# A nanobody against an acylphosphatase, swap by swap

Our target was the acylphosphatase from Brockia lithotrophica: MKRLFLRIVGRVQGVGYRAFVLREATRRGITGWVRNEPDGSVTAEVQGDDRSLSDLLLALKEGPPAARVDDLVIEERPVIPEEKSFRIAYR

Our starting binder was this nanobody, numbered sequentially along its chain: QVQLVESGGGLVQPGGSLRLSCVASGFTVSSYTMNWFRQAPGKEREFVAGVFSVLGVPYYADSVKGRFTVSRDDAKNTVYLQMNSLKPEDTGVYYCKRPSAYPAGNLWGQGTQVTVSS

Co-folded model of the target and the binder:
């Protein structure tokens, strides 16, 4: 069980990226959140087992068809016990 | 001070192989996603391959899948790019990169030239 902070850089807003992250995370039992940032990036925190996280990262690097993911920056975070769902966060 | 230094480039015939090295100083490579990019003459830099910090999972551009292998040696704080079955279109300057959320925070090496020519 690990928790990661992600910053996703590229053409990733206005292309269905957050909905894509929500679907892919939920399908894999990953909990956390995803958010648009004012600078055009997308940020997320994602929590799950190593295999599920690895599979999610590969999917997020690909992105939905309209997206172009230039970089995916990863930082570790402490696990949050009892987190149950994945959500799109508001500004 | 943080830096990346690439090496291992050279002139090679089509079908040949090269192994590039990217040695990091001032930070631990296993704590970051690390990427390889390349730039052909007259073109923009393009993504080639990367390795996620999580489990060291590699990922590749479609144009190099099956031919290139990225790896990481944590003891040497080094990222490698093994390039097999090289083609003339692989010619360019190869850069190692530590991505950042902000362009000014991206860490680039100075690059190493790879030339594939018969």
């Amino acid at each position: 069980m690990k928790r990661l902070f992600l910053r996703i850089v590229g053409r990733v807003q206005g292309v269905g990226y957050r909905a894509f992250v929500l679907r892919e995370a939920t399908r894999r039992g990953i909990t956390g959140w995803v958010r648009n940032e004012p600078d055009g990036s997308v940020t997320a925190e994602v929590q799950g087992d190593d295999r599920s996280l690895s599979d999610l990262l590969l999917a997020l690097k690909e992105g939905p068809p309209a997206a172009r993911v230039d970089d995916l920056v990863i930082e570790e975070r402490p696990v949050i016990p009892e987190e149950k769902s994945f959500r799109i966060a508001y500004r | 001070q943080v830096q990346l230094v690439e090496s291992g480039g050279g002139l090679v015939q089509p079908g040949g192989s090269l192994r590039l090295s990217c040695v990091a100083s001032g930070f631990t490579v296993s704590s970051y996603t690390m990427n390889w990019f390349r730039q052909a003459p007259g073109k923009e830099r393009e993504f080639v391959a990367g390795v996620f910090s999580v489990l060291g999972v590699p990922y590749y551009a479609d144009s190099v899948k099956g031919r290139f292998t990225v790896s990481r040696d944590d003891a040497k704080n080094t990222v490698y790019l093994q390039m097999n079955s090289l083609k003339p279109e692989d010619t360019g300057v190869y850069y190692c990169k530590r991505p950042s959320a902000y362009p000014a925070g991206n860490l680039w090496g100075q690059g190493t030239q790879v030339t594939v020519s018969s």

The site spanned a helical stretch of the target, from D50 to K61, and neighboring strands carrying K2, L4, R7 and D71 through E76. The binder's CDR2 loop lay against a largely hydrophobic patch, with F52 on the target's L57, L58, L72 and I74. From CDR3, K97 formed a salt bridge with the target's D71.

Every structure and outcome here came from computational prediction, with nothing measured in a lab. Each design was built on the current lead, at first the starting nanobody.

## CDR3 and the aromatic residues of CDR2

We begin with P to V at position 99. The bottom line was improved predicted binding, and this design became the current lead. Like the proline, V99 in CDR3 packed against the target's D71. CDR2 shifted its contacts, gaining the target's K2 and L53, although binder F52 lost target L58 and binder V54 lost target L57. Removing proline's rigid ring may have let the binder settle differently.

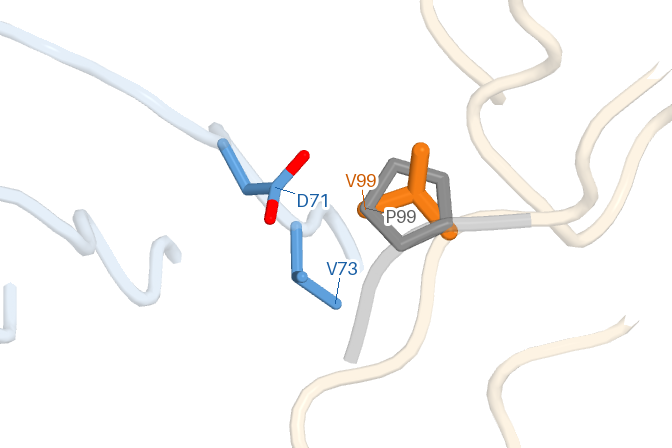
P to V at position 99 beside target D71 and V73, with the old side chain gray, the new one orange and target residues blue. Here and below, any dashes link polar atoms that lie close in one sampled model; a bond that most other predictions lack is treated as absent in the text.

Next came S to P at position 31, F to Y at 52 and S to L at 100. Relative to the current lead, they made a far poorer predicted binder, with no reliable placement. The binder's S31 and S100 had contributed little contact, whereas F52 lay among the target's L57, K61, L72 and I74. A hydroxyl might be unwelcome there, but the swaps could not be separated.

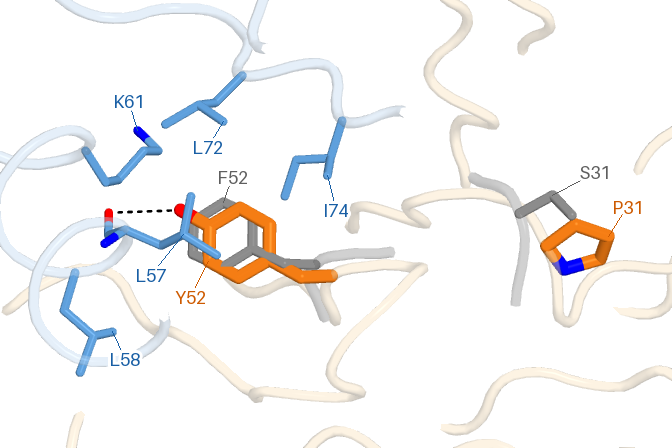
F to Y at position 52 and S to P at 31, with target L57, L58, K61, L72 and I74.

Then we had Y to K at position 59. Next to the current lead, this variant was predicted to bind far worse, and its position was uncertain. The binder's Y59 had packed against the target's K61. The swap plausibly replaced a ring that supported the lysine's hydrocarbon chain with a repelling positive charge.

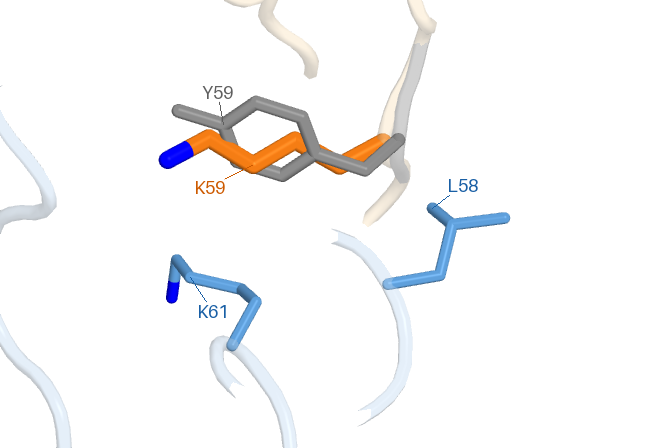
Y to K at position 59, laid onto the earlier design's pose, with target L58 and K61.

The following design took F to L at position 52, V to L at 54 and V to I at 57. The bottom line was much poorer predicted binding, without a trustworthy complex. These CDR2 residues had covered target surface running from K2 and L4 to L58 and I74. All three stayed hydrophobic, suggesting that shape mattered as well as greasiness.

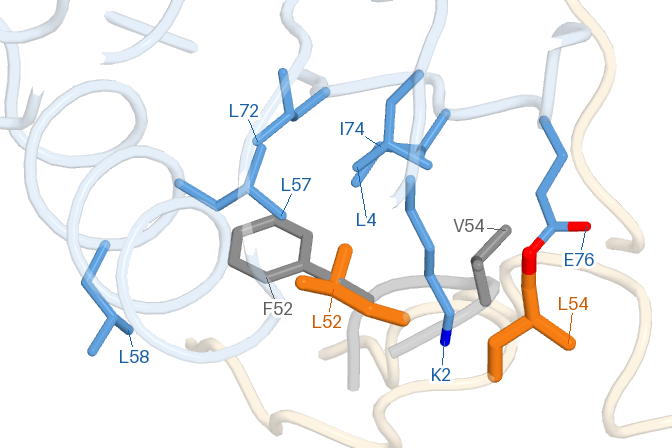
F to L at position 52 and V to L at 54, with target K2, L4, L57, L58, L72, I74 and E76.

## Where CDR2 meets the strands

Now take S to W at position 53. Relative to the current lead, it made a far weaker predicted binder, one that could not be placed with confidence. The binder's S53 had hydrogen-bonded to the backbone of the target's I74. Tryptophan gave up that hydroxyl and was probably too bulky so close to the strand.

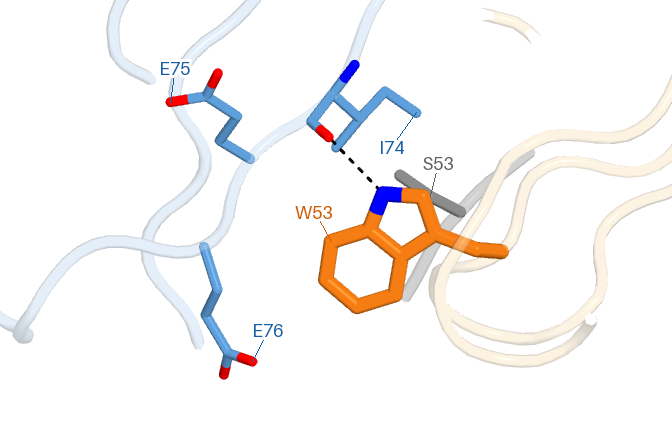
S to W at position 53, with target I74, E75 and E76.

Another design combined V to I at position 54, A to S at 104 and G to N at 105. Next to the current lead, it was predicted to bind better, and all three swaps were carried forward. The binder's V54 had packed on the target's K2 and L4; the longer I54 kept L4, left K2 and reached I74, E75 and E76. Binder positions 104 and 105 made no consistent contact before or after. That extra reach was a plausible explanation, though it was never tested alone.

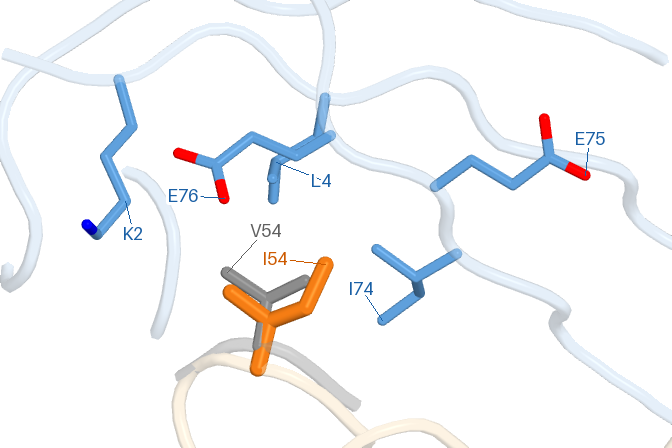
V to I at position 54, with target K2, L4, I74, E75 and E76.

## CDR1 and the helical side

We move to T to F at position 33, L to Y at 55 and P to S at 58. The bottom line was far poorer predicted binding, with no dependable arrangement. The binder's T33, in CDR1, had grazed the target's L72 and I74, and its P58 had grazed target L58. Binder L55 had packed on target K2, D50 and L53. Two added rings could have crowded the interface, or losing proline could have loosened CDR2.

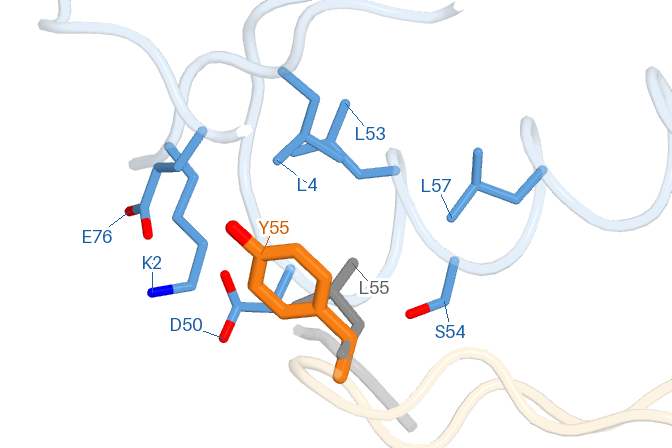
L to Y at position 55, laid onto the earlier design's pose, with target K2, L4, D50, L53, S54, L57 and E76.

Next were T to N at position 33, V back to P at 99 and S to G at 100. Relative to the current lead, they made a poorer predicted binder. The binder's N33 gained a hydrogen bond to the target's L72 backbone and packed on I74, while binder P99 touched target D71 and V73. Binder G100 remained peripheral. However, binder F52 lost target K61, and binder L55 lost target K2 and L53. The local gains apparently did not cover the cost in CDR2.

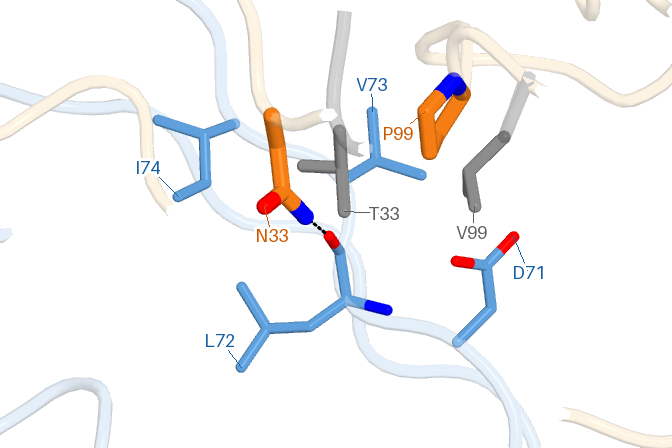
V to P at position 99 and T to N at 33, with target D71, L72, V73 and I74.

Then came P to T at position 58 alone. Next to the current lead, this variant was predicted to bind worse. Either residue only brushed the target's L58, but the binder's F52 lost contact with the target's K61. The proline may have mattered by holding the loop's shape.

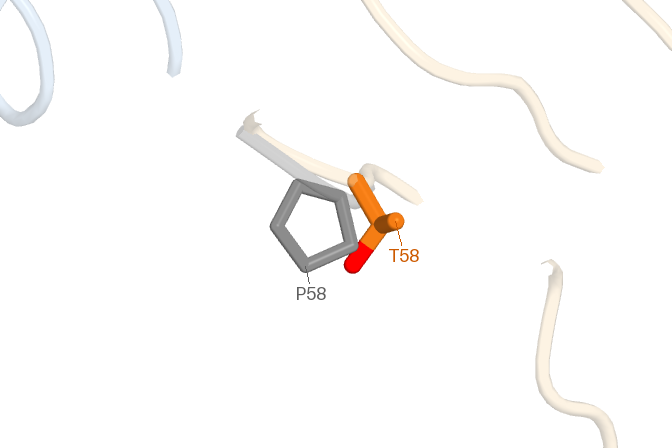
P to T at position 58, with no target residue close enough to be drawn.

Consider N to K at position 35, I to H at 54 and V to N at 57. The bottom line was much weaker predicted binding and an unresolved binding position. The binder's N35 had by then only skimmed the target's D71, but binder I54 had packed on the strands and binder V57 on the target's S54 and L58. Making both packing residues polar probably hurt, and a lysine near the acidic D71 did not rescue the design.

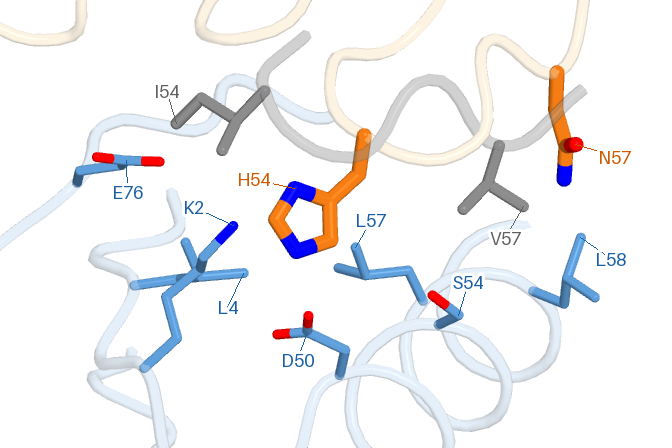
I to H at position 54 and V to N at 57, with target K2, L4, D50, S54, L57, L58 and E76.

The next design had V to Q at position 57, P to V at 58 and Y to R at 59. Relative to the current lead, it was a far poorer predicted binder, lacking a credible placement. This binder segment had rested on the target's S54, L58 and K61. Arginine, like lysine earlier, would bring positive charge near K61, though lost hydrophobic packing and the missing proline were also suspects.

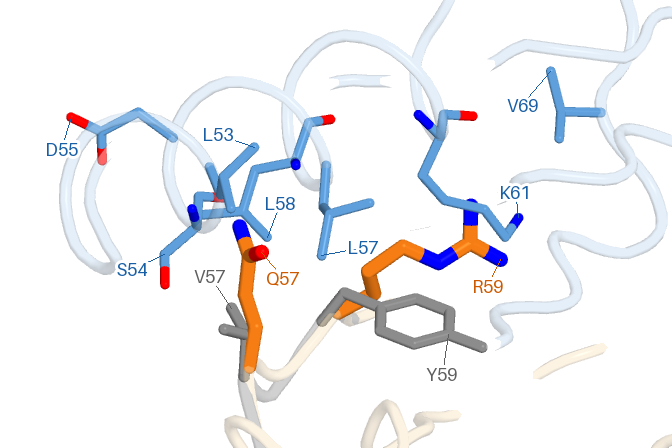
Y to R at position 59 and V to Q at 57, laid onto the earlier design's pose, with target L53, S54, D55, L57, L58, K61 and V69.

## Around positions 53 and 55

Here the swaps were S to K at position 53, V to Y at 99 and A to V at 101. Next to the current lead, the variant was predicted to bind far worse, and no clear complex emerged. The binder's S53 had by now been only lightly touching the target's I74, binder V99 had packed on target D71, and binder A101 had brushed target R7 and V73. Every swap added bulk, perhaps more than the strands could accommodate.

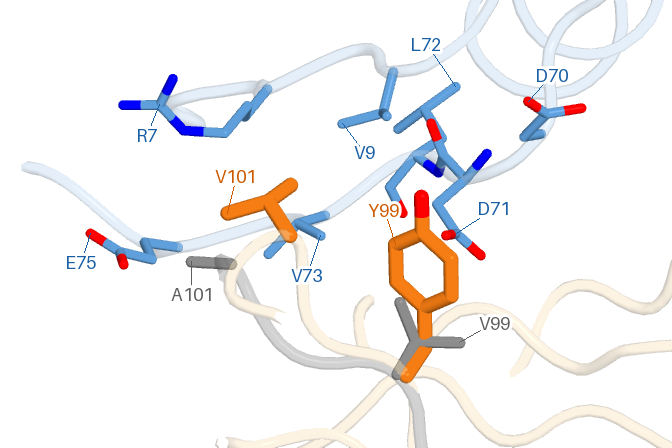
A to V at position 101 and V to Y at 99, laid onto the earlier design's pose, with target R7, V9, D70, D71, L72, V73 and E75.

We then had T to D at position 33, S to P at 53 and L to F at 55. The bottom line was far poorer predicted binding, with the placement in doubt. Aspartate put a charge where the binder had approached the target's hydrophobic L72 and I74, proline constrained the CDR2 backbone, and phenylalanine enlarged the residue facing target K2, D50 and L53.

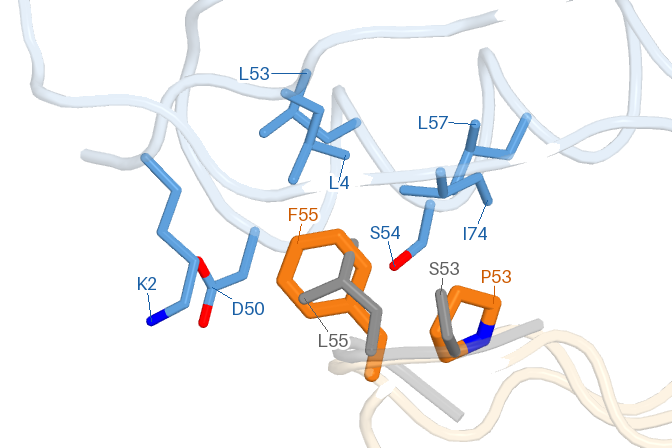
L to F at position 55 and S to P at 53, with target K2, L4, D50, L53, S54, L57 and I74.

L to F at position 55 also appeared alone. Relative to the current lead, it made a roughly equivalent predicted binder and was not kept. The binder's F55 retained leucine's contacts and added the target's S54 and L57. Framework F47 gained target K61, and binder K65 formed a salt bridge with target E62, but binder F52 lost target K61 and binder V57 lost target S54. These changes seemed to cancel, which pointed to the other swaps, or the combination, as the previous design's problem.

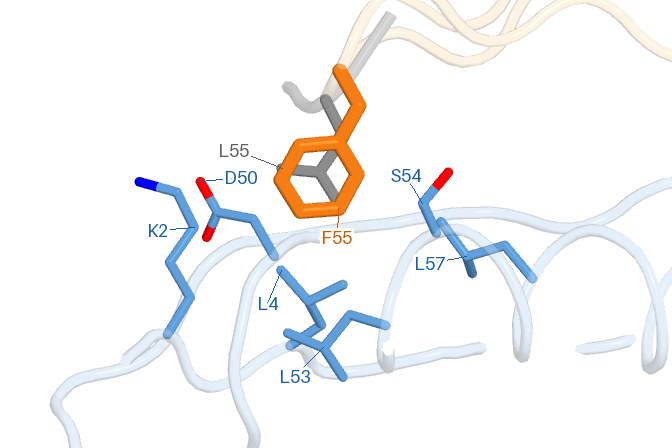
L to F at position 55, with target K2, L4, D50, L53, S54 and L57.

Next came S to A at position 53. Next to the current lead, this variant was predicted to bind far better, and it became the lead. Alanine, like serine, only grazed the target's I74. Elsewhere, the binder's T33 gained a hydrogen bond to the target's L72 backbone, and binder I54 packed on target K2. Perhaps shedding a hydroxyl that no longer made its hydrogen bond let the loops seat more comfortably.

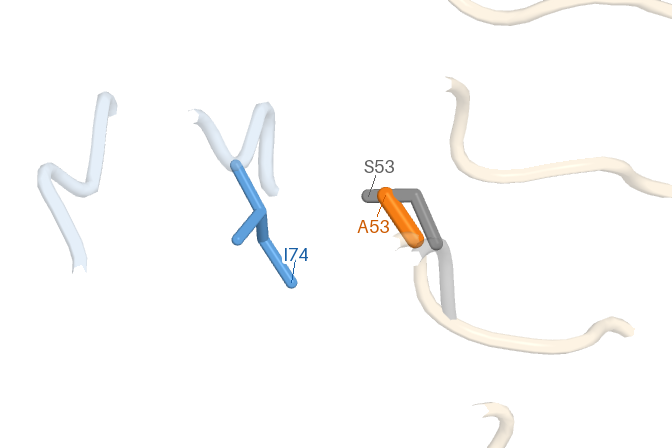
S to A at position 53, with target I74.

## The hydrophobic patch and its rim

Take F to M at position 52, L to V at 55 and S to Y at 100. The bottom line was much poorer predicted binding. The binder's M52 kept the target's L57 and I74 but lost K61 and L72. The shorter V55 gave up packing on target K2, D50 and L53 and merely skimmed L4, S54 and L57, while binder Y100 found no steady partner. Thinner CDR2 packing was the likely cost.

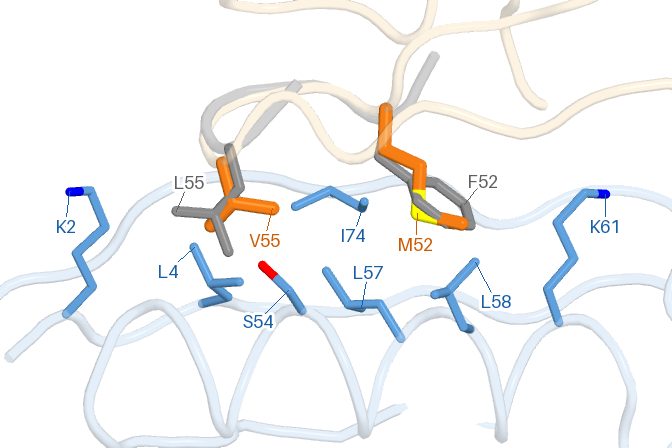
F to M at position 52 and L to V at 55, with target K2, L4, S54, L57, L58, K61 and I74.

Another design paired F to L at position 52 with I to T at 54 and L to F at 55. Relative to the current lead, it was a far weaker predicted binder and could not be reliably positioned. Since F55 had been tolerated earlier, suspicion fell on losing the binder's ring at 52 or its hydrophobic contact from 54 to the target's K2, L4 and E76.

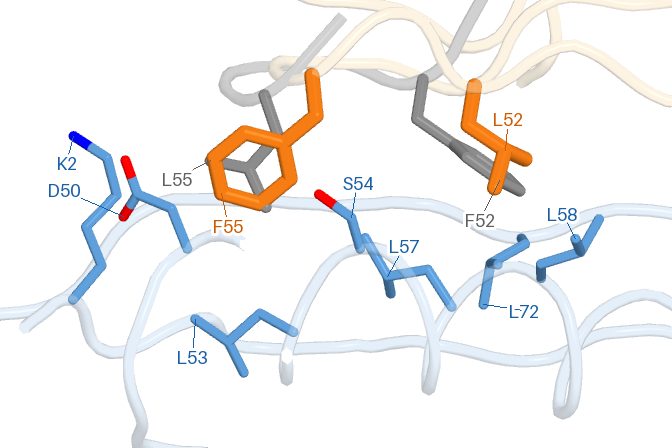
L to F at position 55 and F to L at 52, with target K2, D50, L53, S54, L57, L58 and L72.

Then we had A to V at position 53. Next to the current lead, this variant was predicted to bind far worse, with no convincing pose. The binder's A53 had only just touched the target's I74, yet adding two methyl groups was disruptive. Together with the tryptophan result, that suggested very little room at this position.

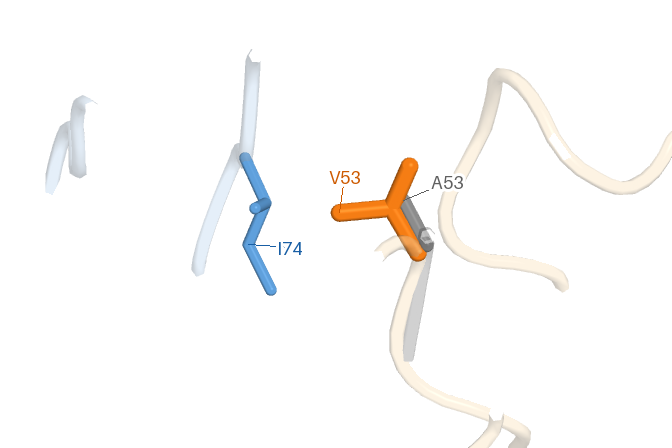
A to V at position 53, laid onto the earlier design's pose, with target I74.

Now consider T to E at position 33, V to L at 99 and A to H at 101. The bottom line was far poorer predicted binding. The binder's E33 traded the hydrogen bond to the target's L72 backbone for a salt bridge with K61. Binder L99 only brushed target K61, D70 and D71, and binder H101 packed on target V73 instead of R7. The salt bridge from binder K97 to target D71 vanished, and CDR2 gained a contact with target I74 but lost K2 and D50. The new charge pair apparently could not compensate.

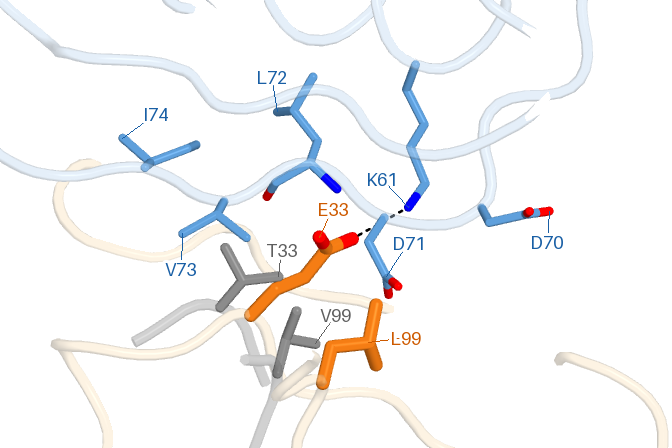
T to E at position 33 and V to L at 99, with target K61, D70, D71, L72, V73 and I74.

## What this target wants

The best design overall carried S to A at position 53, V to I at 54, P to V at 99, A to S at 104 and G to N at 105. It was predicted to bind far better than the starting nanobody, with a confidently modelled interface.

Its sequence was: QVQLVESGGGLVQPGGSLRLSCVASGFTVSSYTMNWFRQAPGKEREFVAGVFAILGVPYYADSVKGRFTVSRDDAKNTVYLQMNSLKPEDTGVYYCKRVSAYPSNNLWGQGTQVTVSS

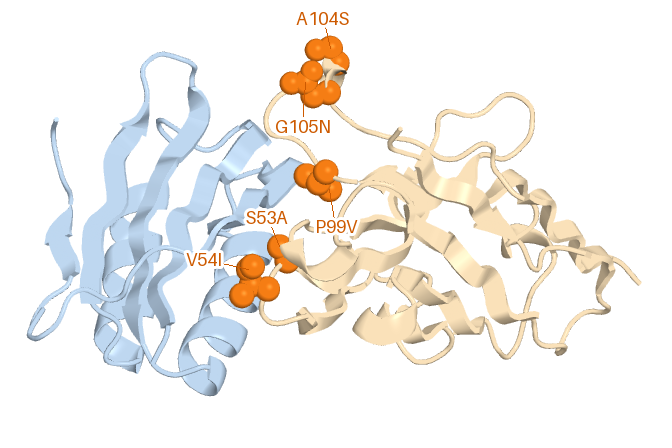
The whole final complex, with the target pale blue, the binder pale orange and side chains that differ from the start as orange spheres.

The predictions favored a closely fitted, hydrophobic CDR2. On the binder, that meant F52 over the target's L57, K61, L72 and I74, I54 against the strands, L or F at 55 near the target's L53, and V57 on the helix. They also favored tiny A53, loop-stiffening P58 and aromatic Y59 against the target's K61. Along the strands, the preferred design had T33 hydrogen-bonded to the target's L72 backbone, K97 and V99 meeting target D71, and small A101 on target R7.

They argued against bulk at binder position 53, positive charge at 59 and replacing the proline at 58. Designs that replaced F52 or put polar residues at 54 or 57 also fared badly, though always with other swaps present. Above all, the predictions favored small adjustments that preserved the existing packing, and a new hydrogen bond or salt bridge was no guarantee of a better design.